# Designing a nanobody against ribosomal protein bL17

The starting design is a nanobody (VHH) that sets all three CDR loops against a largely helical surface of its target, the large ribosomal subunit protein bL17 from Chloroflexota.

Target sequence: MRHRREGYKLGRDKEQREALYRGLMISLIEHRKIKTTITKCKAIQPYIESLITLGRIDNPHNRRMALSRLASKDAMRALFAFAPEQFKDRSSGYTRITKLGPRIGDGAEMAIIELL

Starting design: EVQLVESGGGVVQPGGSLRLSCAASGFKFSVYYMYWYRQAAGIERELIASISIFGRANYVDSVKGRFTISRDNSENTMYLQMNSLRAEDTGLYYCAKAKDLRLSGLTSPPLGDLVWGQGTLVTVSS

Structure prediction before any mutation:
């Protein structure tokens, strides 16, 4: 039983988590708010805010960096379309997490993260 | 000022096709969800299709398989290809967007949160 969890599983779990977080950030860019667990909201918040900081200044270098992190041309293009205007008067605080309480069934603490 | 200008409406026989266009100006088209609504006489405006900023489309059941929504962000234009038209498709067709960016992102938004074009008339009759 324990041997099934050796090495290669740990690498897959990290890869799966990174893919999950990328998907959540892309969804946040597309929908402007998403509902998920509070843990996932808090986990992606520093990454999406770093992306927005990057997106406030549209140049080829920043586009390449954002594309590398998002792995989505559509999401990267959207980021640079809204961030310079929407967040021009801010240097932080681009998102808000609103707690929703526990989900029916497993009781996971749910929240909304939204672009301000 | 925001402008949404629909065109392409007309008279067509049942089974025919029309392609509607919505030319947009005065806002950053590429970051707003866009919508097609229609209004038959004596009926409230109804959502028929929405399209996300990434081009993902959603349709009401009555038009699935017959209508195709699309967008061209480089031309600030949304389209509705309407095939296999039926008499019940007759009405005024409106394009719409959320009043501001915070209200965008819903596949079925409240009507009060939307900005509207003037509409283009589609008449399906034999």
């Amino acid at each position: 039983m324990r041997h099934r969890r050796e090495g290669y599983k740990l690498g897959r779990d990290k890869e799966q988590r990174e893919a999950l977080y990328r998907g959540l950030m892309i969804s946040l860019i597309e929908h402007r708010k998403i509902k998920t667990t509070i843990t996932k909201c808090k986990a992606i918040q520093p990454y999406i805010e770093s992306l927005i900081t990057l997106g406030r200044i549209d140049n080829p270098h920043n586009r390449r960096m954002a594309l590398s992190r998002l792995a989505s041309k559509d999401a990267m293009r959207a980021l640079f379309a809204f961030a310079p205007e929407q967040f021009k008067d801010r240097s932080s605080g681009y998102t808000r997490i609103t707690k929703l309480g526990p989900r029916i069934g497993d009781g996971a603490e749910m929240a909304i993260i939204e672009l301000l | 000022e925001v402008q949404l200008v629909e065109s392409g409406g007309g008279v067509v026989q049942p089974g025919g096709s029309l392609r509607l266009s919505c030319a947009a100006s005065g806002f950053k088209f590429s970051v707003y969800y866009m919508y097609w609504y229609r209004q038959a006489a004596g009926i409230e405006r109804e959502l028929i299709a929405s399209i996300s900023i990434f081009g993902r489309a959603n349709y009401v059941d009555s038009v699935k398989g017959r209508f195709t929504i699309s967008r061209d962000n480089s031309e600030n234009t949304m389209y509705l290809q309407m095939n296999s038209l039926r008499a019940e498709d007759t009405g005024l067709y409106y394009c719409a967007k959320a009043k501001d960016l915070r209200l965008s992102g819903l596949t079925s938004p409240p009507l009060g949160d939307l900005v509207w074009g003037q509409g283009t008339l589609v008449t399906v009759s034999s």

All structures and binding outcomes here are computed predictions, not measurements. Numbering is sequential along each chain and follows no antibody scheme.

CDR2 gathers around the target's Glu30: Ser52 hydrogen-bonds to it, Arg56 forms a salt bridge, and Ile53 and Phe54 rest against it. In CDR1, Lys28 hydrogen-bonds to the backbone of target Ala81, Val31 lies on target Ala81 and Phe82, and Tyr33 hydrogen-bonds to target His31. From CDR3, Leu101 meets target Arg32. Each candidate is built on the running best and compared with it.

## V31I, S104A and T107I

Binder Val31 sits on target Ala81 and Phe82, Ser104 grazes target His31 and Arg32, and Thr107 has no lasting contact. Together, V31I, S104A and T107I have essentially no predicted effect on binding and are not kept. Ile31 holds the same packing and adds a backbone hydrogen bond to target Arg32, so the site appears to have room for an extra methyl group.

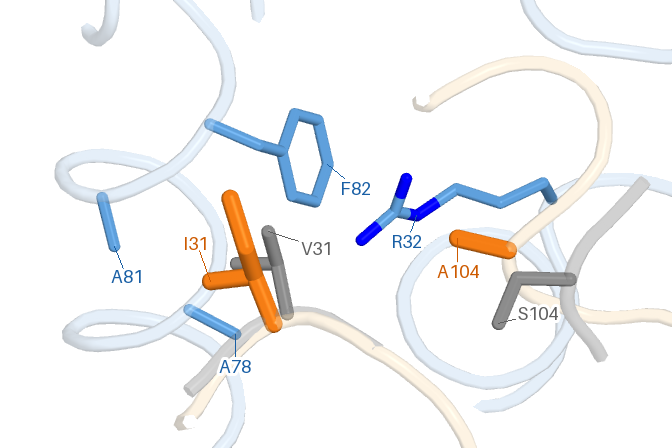
V31I and S104A near target Arg32, Ala81 and Phe82, with old side chains in gray, new ones in orange and target residues in blue. Each close-up shows one of several predicted models, with close polar atoms joined by dashes; the discussion ignores those that don't recur across predictions.

## F54V and L101T

F54V replaces a ring lying across target Glu30, Asp74 and Ala75. L101T replaces a leucine that holds target Arg32 through packing and a backbone hydrogen bond. The pair gives a far worse predicted binder, with no reliable placement on the target. Both side chains shrink, so lost packing is plausible, but either could be responsible.

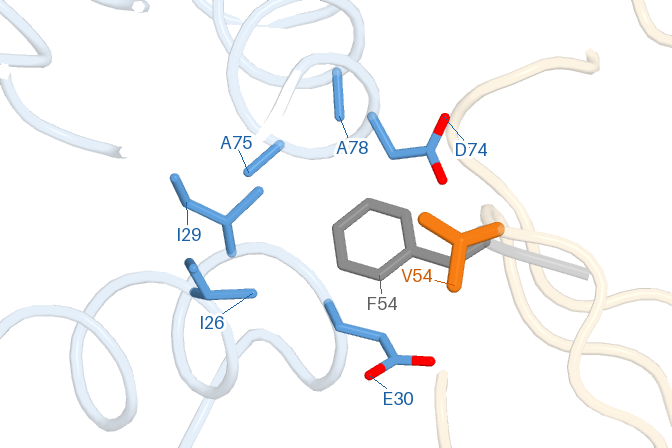
F54V superimposed on the earlier design's pose, with target Glu30, Asp74 and Ala75.

## I53Y, R102V and S104Q

Binder Ile53 leans on target Glu30, Arg102 has no stable partner, and Ser104 brushes target His31 and Arg32. Under I53Y, R102V and S104Q, predicted affinity moves sharply downward. No convincing complex forms. A bulky tyrosine may crowd the loop around target Glu30, though its effect cannot be separated from the CDR3 changes.

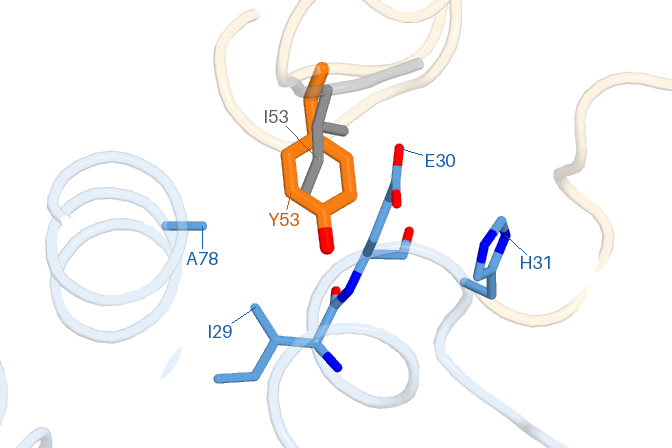
I53Y laid over the earlier design's pose, beside target Ile29, Glu30 and His31.

## V31D, Y33T and S52T

These substitutions alter Val31, which covers target Ala81 and Phe82, and Tyr33 and Ser52, which hydrogen-bond to target His31 and Glu30 respectively. In simulations, the variant binds far less favorably than the running best. Its position on the target is uncertain. Likely liabilities include a charged aspartate on a nonpolar patch and a Thr33 too short to reach the target histidine.

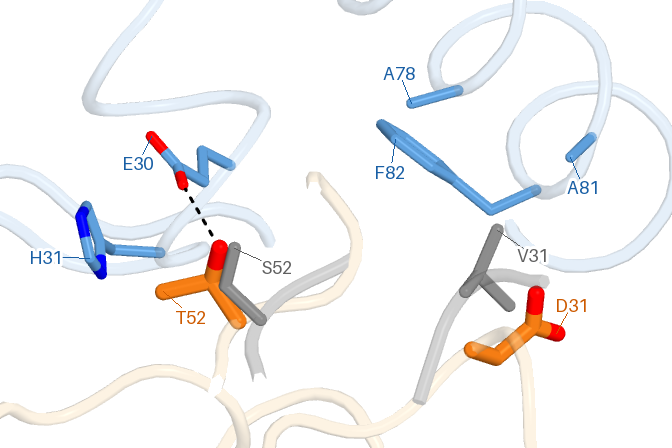
V31D and S52T with target Glu30, His31, Ala81 and Phe82.

## Y33E and S52D

This candidate puts acids in place of Tyr33 and Ser52, the hydrogen-bond partners of target His31 and Glu30. Adding Y33E and S52D should make binding much weaker. The binder finds no well-defined pose, perhaps because the new carboxylates would sit near target Glu30 and be repelled.

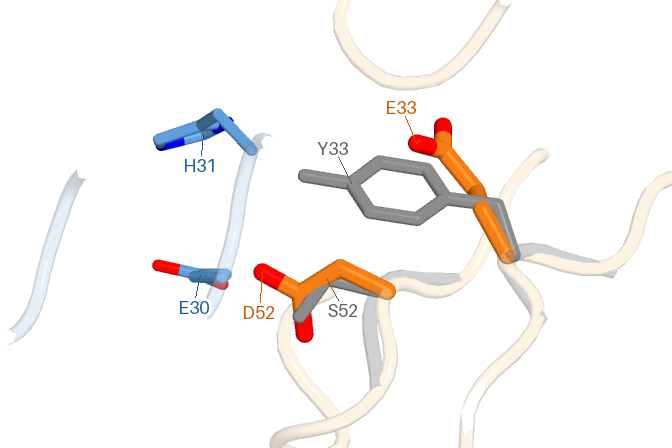
Y33E and S52D overlaid on the earlier design's pose, next to target Glu30 and His31.

## Y33R and L106D

Y33R replaces the tyrosine bonded to target His31, and L106D replaces a leucine with no regular target contact. Where both are made, predicted affinity climbs, and the candidate becomes the running best.

Arg33 keeps the hydrogen bond, while Asp106 has no steady partner. Elsewhere, binder Leu101 gains contact with target Phe82, and binder Arg102 reaches target Leu116, though it also nears the like-charged target Arg96. A long, positive donor may suit the neighborhood of target Glu30, but neither substitution is tested alone.

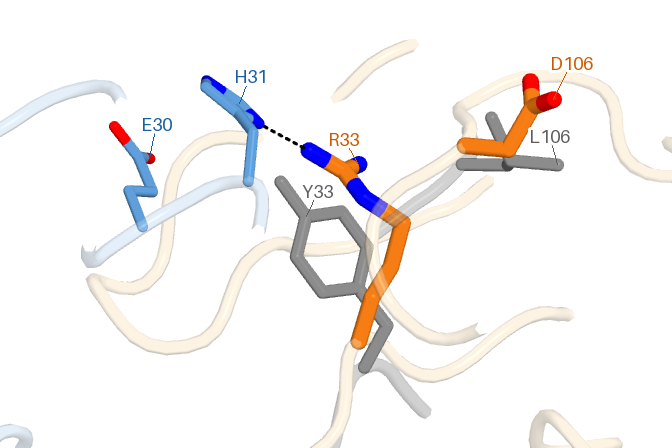
Y33R and L106D with target Glu30 and His31.

## F54L, A98E and R102S

Binder Phe54 now spans target Ile26, Glu30, Asp74 and Ala75. Ala98 has no consistent contact, and Arg102 rests on target Leu116 near target Arg96. Combining F54L, A98E and R102S is predicted to be strongly unfavorable.

Leu54 retains only target Glu30 and Asp74, Ser102 merely skims target Lys33, and Glu98 finds no partner. Binder Leu101 also loses its backbone hydrogen bond to target Arg32. Thinner packing in two loops is the probable cost.

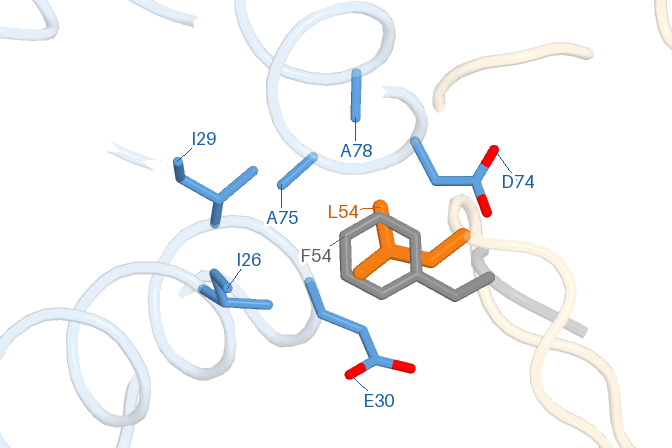
F54L among target Ile26, Glu30, Asp74 and Ala75.

## F54K

F54K alone swaps the ring on target Ile26, Glu30, Asp74 and Ala75 for a flexible, positive side chain. The prediction is a far worse binder. No dependable pose emerges, even though lysine could in principle pair with either target acid. This suggests that the site rewards a broad nonpolar surface more than a complementary charge.

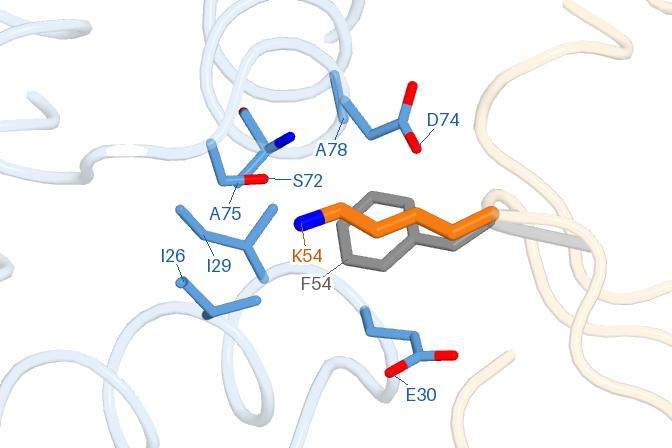
F54K placed on the earlier design's pose, with target Ile26, Glu30, Asp74 and Ala75.

## S30K and R56G

Binder Ser30 lightly touches target Ala81, while Arg56 forms the salt bridge to target Glu30. Under S30K and R56G, computed affinity moves steeply downward. Lys30 remains as peripheral as the serine, and Gly56 hardly reaches the target glutamate. The missing salt bridge is the likeliest cause, although binder Lys28 and Leu101 also lose some packing.

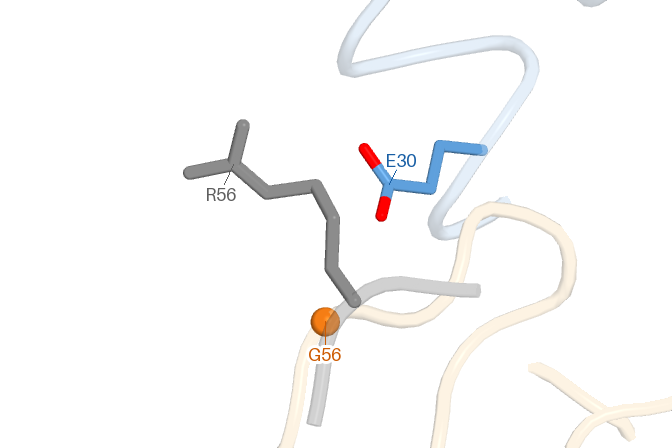
R56G beside target Glu30.

## S104A

S104A removes the hydroxyl from a serine at the edge of target Arg32. In the modelled complex, this variant binds more favorably than the running best and takes its place.

Ala104 still only grazes that arginine, so its own contacts do not explain the gain. Binder Val31 acquires a backbone hydrogen bond to target Arg32, and Phe54 trades target Ile26 for Ala78. Binder Leu101 shifts its packing from target Arg32 and Phe82 to Glu85. The benefit may come from a small resettling of the interface.

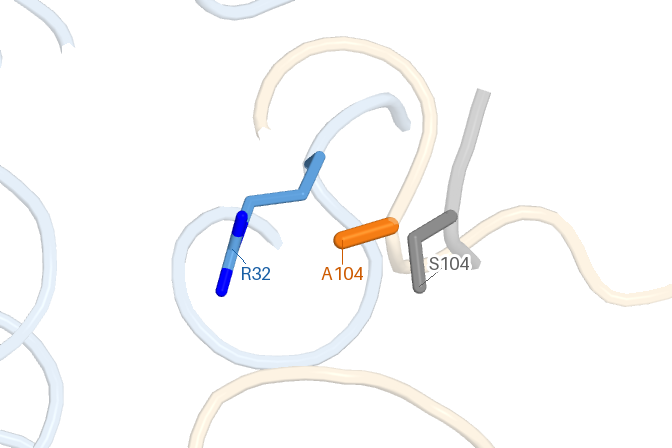
S104A next to target Arg32.

## S52N and F54Y

Binder Ser52 hydrogen-bonds to target Glu30, and Phe54 covers target Glu30, Asp74, Ala75 and Ala78. Adding S52N and F54Y is expected to make binding far weaker. The variant cannot be placed with confidence. Both substitutions add polar bulk, which this closely fitted loop may be unable to accommodate, and either could account for the loss.

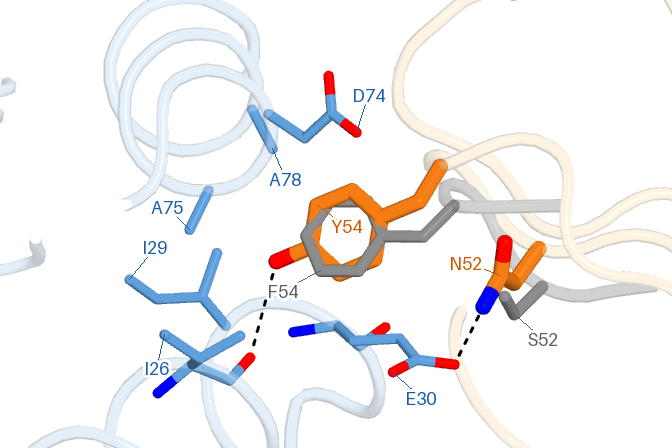
S52N and F54Y with target Glu30, Asp74, Ala75 and Ala78.

## F54L and R102S

F54L replaces the ring on target Glu30, Asp74, Ala75 and Ala78. R102S removes an arginine that lies on target Leu116, near Arg96, and now forms a salt bridge with target Glu114. Where both are made, predicted affinity falls a long way.

Leu54 misses both target alanines, Ser102 has no lasting contact, and binder Asp106 loses the salt bridge it makes with target Lys33 in the running best. The pair is thus costly even without A98E, probably because smaller side chains cover less of the target.

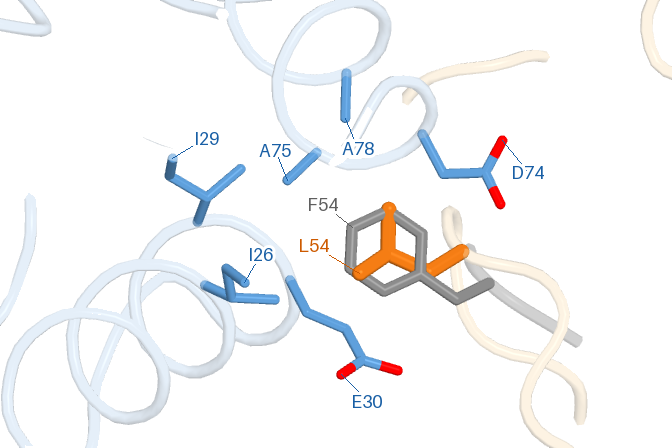
F54L with target Glu30, Asp74, Ala75 and Ala78.

## R33E, I53R and F54L

Binder Arg33 hydrogen-bonds to target His31, Ile53 touches target Glu30, and Phe54 stretches from that glutamate to target Asp74, Ala75 and Ala78. R33E, I53R and F54L together are computed to be highly unfavorable. There is no trustworthy pose to inspect. An acid near target Glu30, a bulky charge at binder position 53 and the missing ring could each contribute.

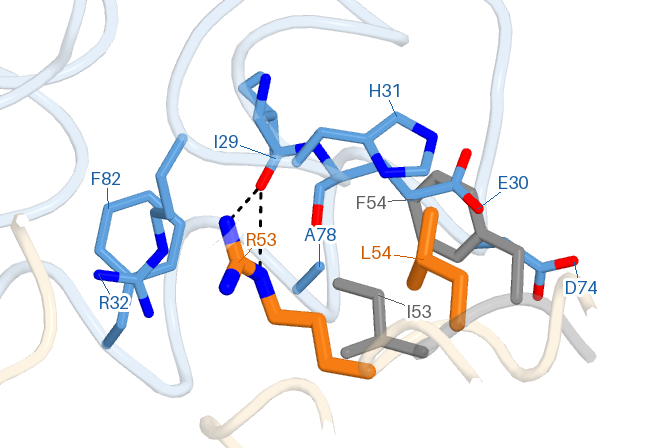
F54L and I53R near target Glu30, His31, Asp74 and Ala78.

## V31I and R102S

Binder Val31 rests on target Ala81 and Phe82 and makes a backbone hydrogen bond to target Arg32. Binder Arg102 engages target Glu114 and Leu116. V31I with R102S yields a much worse predicted binder.

Ile31 preserves the valine's contacts, whereas Ser102 only brushes target Gln86, Leu115 and Leu116. Because V31I appears earlier in a neutral combination, suspicion falls mainly on serine's short reach.

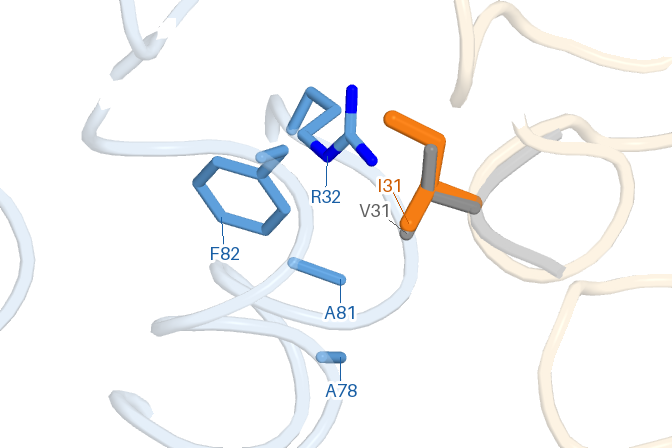
V31I with target Arg32, Ala81 and Phe82.

## K99I, D106H and T107Y

Binder Lys99 has no steady contact, Asp106 forms a salt bridge with target Lys33, and Thr107 just reaches target His31. Under K99I, D106H and T107Y, predicted affinity moves upward, and all three are carried forward.

Tyr107 both lies against target His31 and hydrogen-bonds to it. His106 replaces the salt bridge with packing against target Lys33, and Ile99 remains without a partner. The tyrosine's new contacts offer the simplest explanation, but its share of the gain is not isolated.

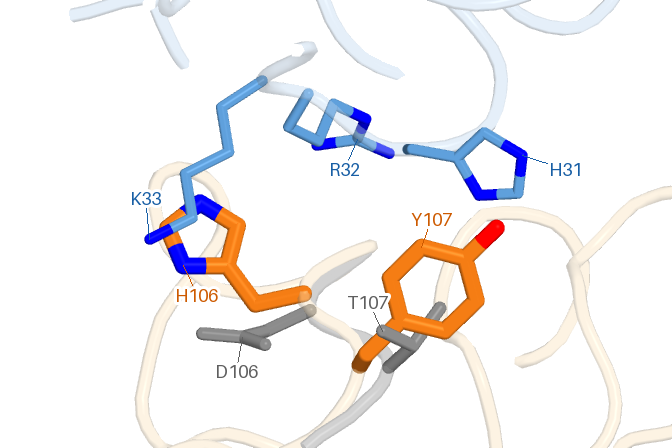
D106H and T107Y with target His31, Arg32 and Lys33.

## R102Q

R102Q puts a neutral amide in place of an arginine whose only steady contact is now target Leu116. In simulations, the variant binds about as favorably as the running best, which stays unchanged. Gln102 lies against the same leucine, suggesting that reach matters more here than positive charge.

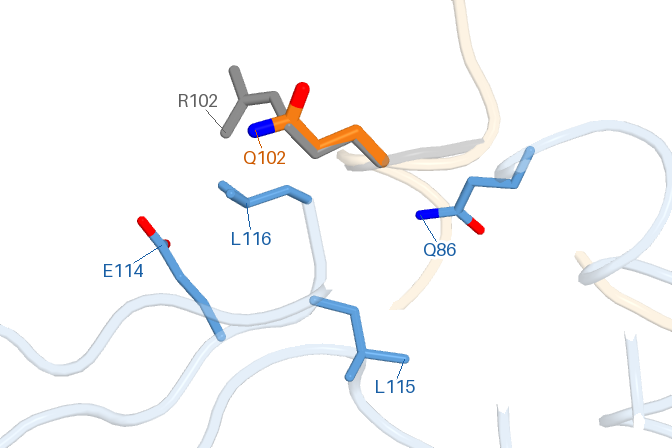
R102Q with target Gln86, Glu114, Leu115 and Leu116.

## Y33R, K99I, S104A, D106H and T107Y together

The best design overall carries these five substitutions. It is predicted to bind far better than the starting design, and its interface is modelled with confidence.

Final design: EVQLVESGGGVVQPGGSLRLSCAASGFKFSVYRMYWYRQAAGIERELIASISIFGRANYVDSVKGRFTISRDNSENTMYLQMNSLRAEDTGLYYCAKAIDLRLAGHYSPPLGDLVWGQGTLVTVSS

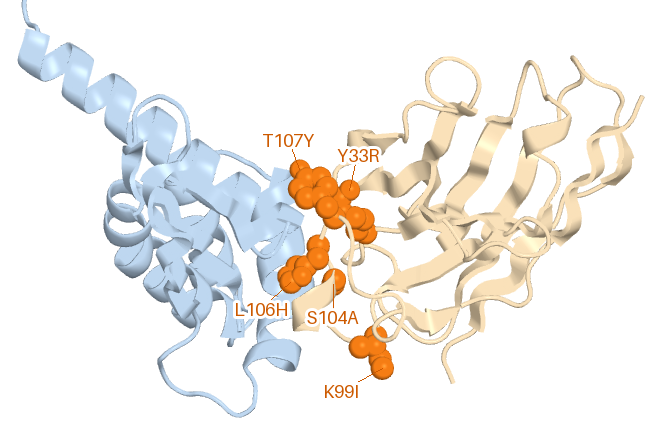
The whole final complex, with the target in pale blue, the binder in pale orange and side chains that differ from the start as orange spheres.

## What the target wants from a binder

The predictions favor a closely fitted CDR2 around target Glu30: a small hydrogen-bonding Ser52, an aliphatic Ile53, a salt-bridging Arg56 and a nonpolar aromatic Phe54 that extends to target Asp74, Ala75 and Ala78. Every candidate that alters this loop fares far worse, although only F54K is tested alone.

Target His31 appears best served by long hydrogen-bonding side chains, the binder's Arg33 and Tyr107. Target Ala81 and Phe82 suit a branched nonpolar residue at binder position 31, and target Arg32 takes backbone hydrogen bonds from binder Val31 and Leu101. Elsewhere in CDR3, the predictions prefer alanine to serine at 104 and accept histidine at 106. At 102 they favor a side chain long enough to rest on target Leu116, such as arginine or glutamine.

The patterns to avoid, mostly inferred from combined substitutions, are acids at binder positions 31, 33 and 52, extra bulk at 52 or 53, short side chains at 33, 101 or 102, and the loss of Phe54 or Arg56.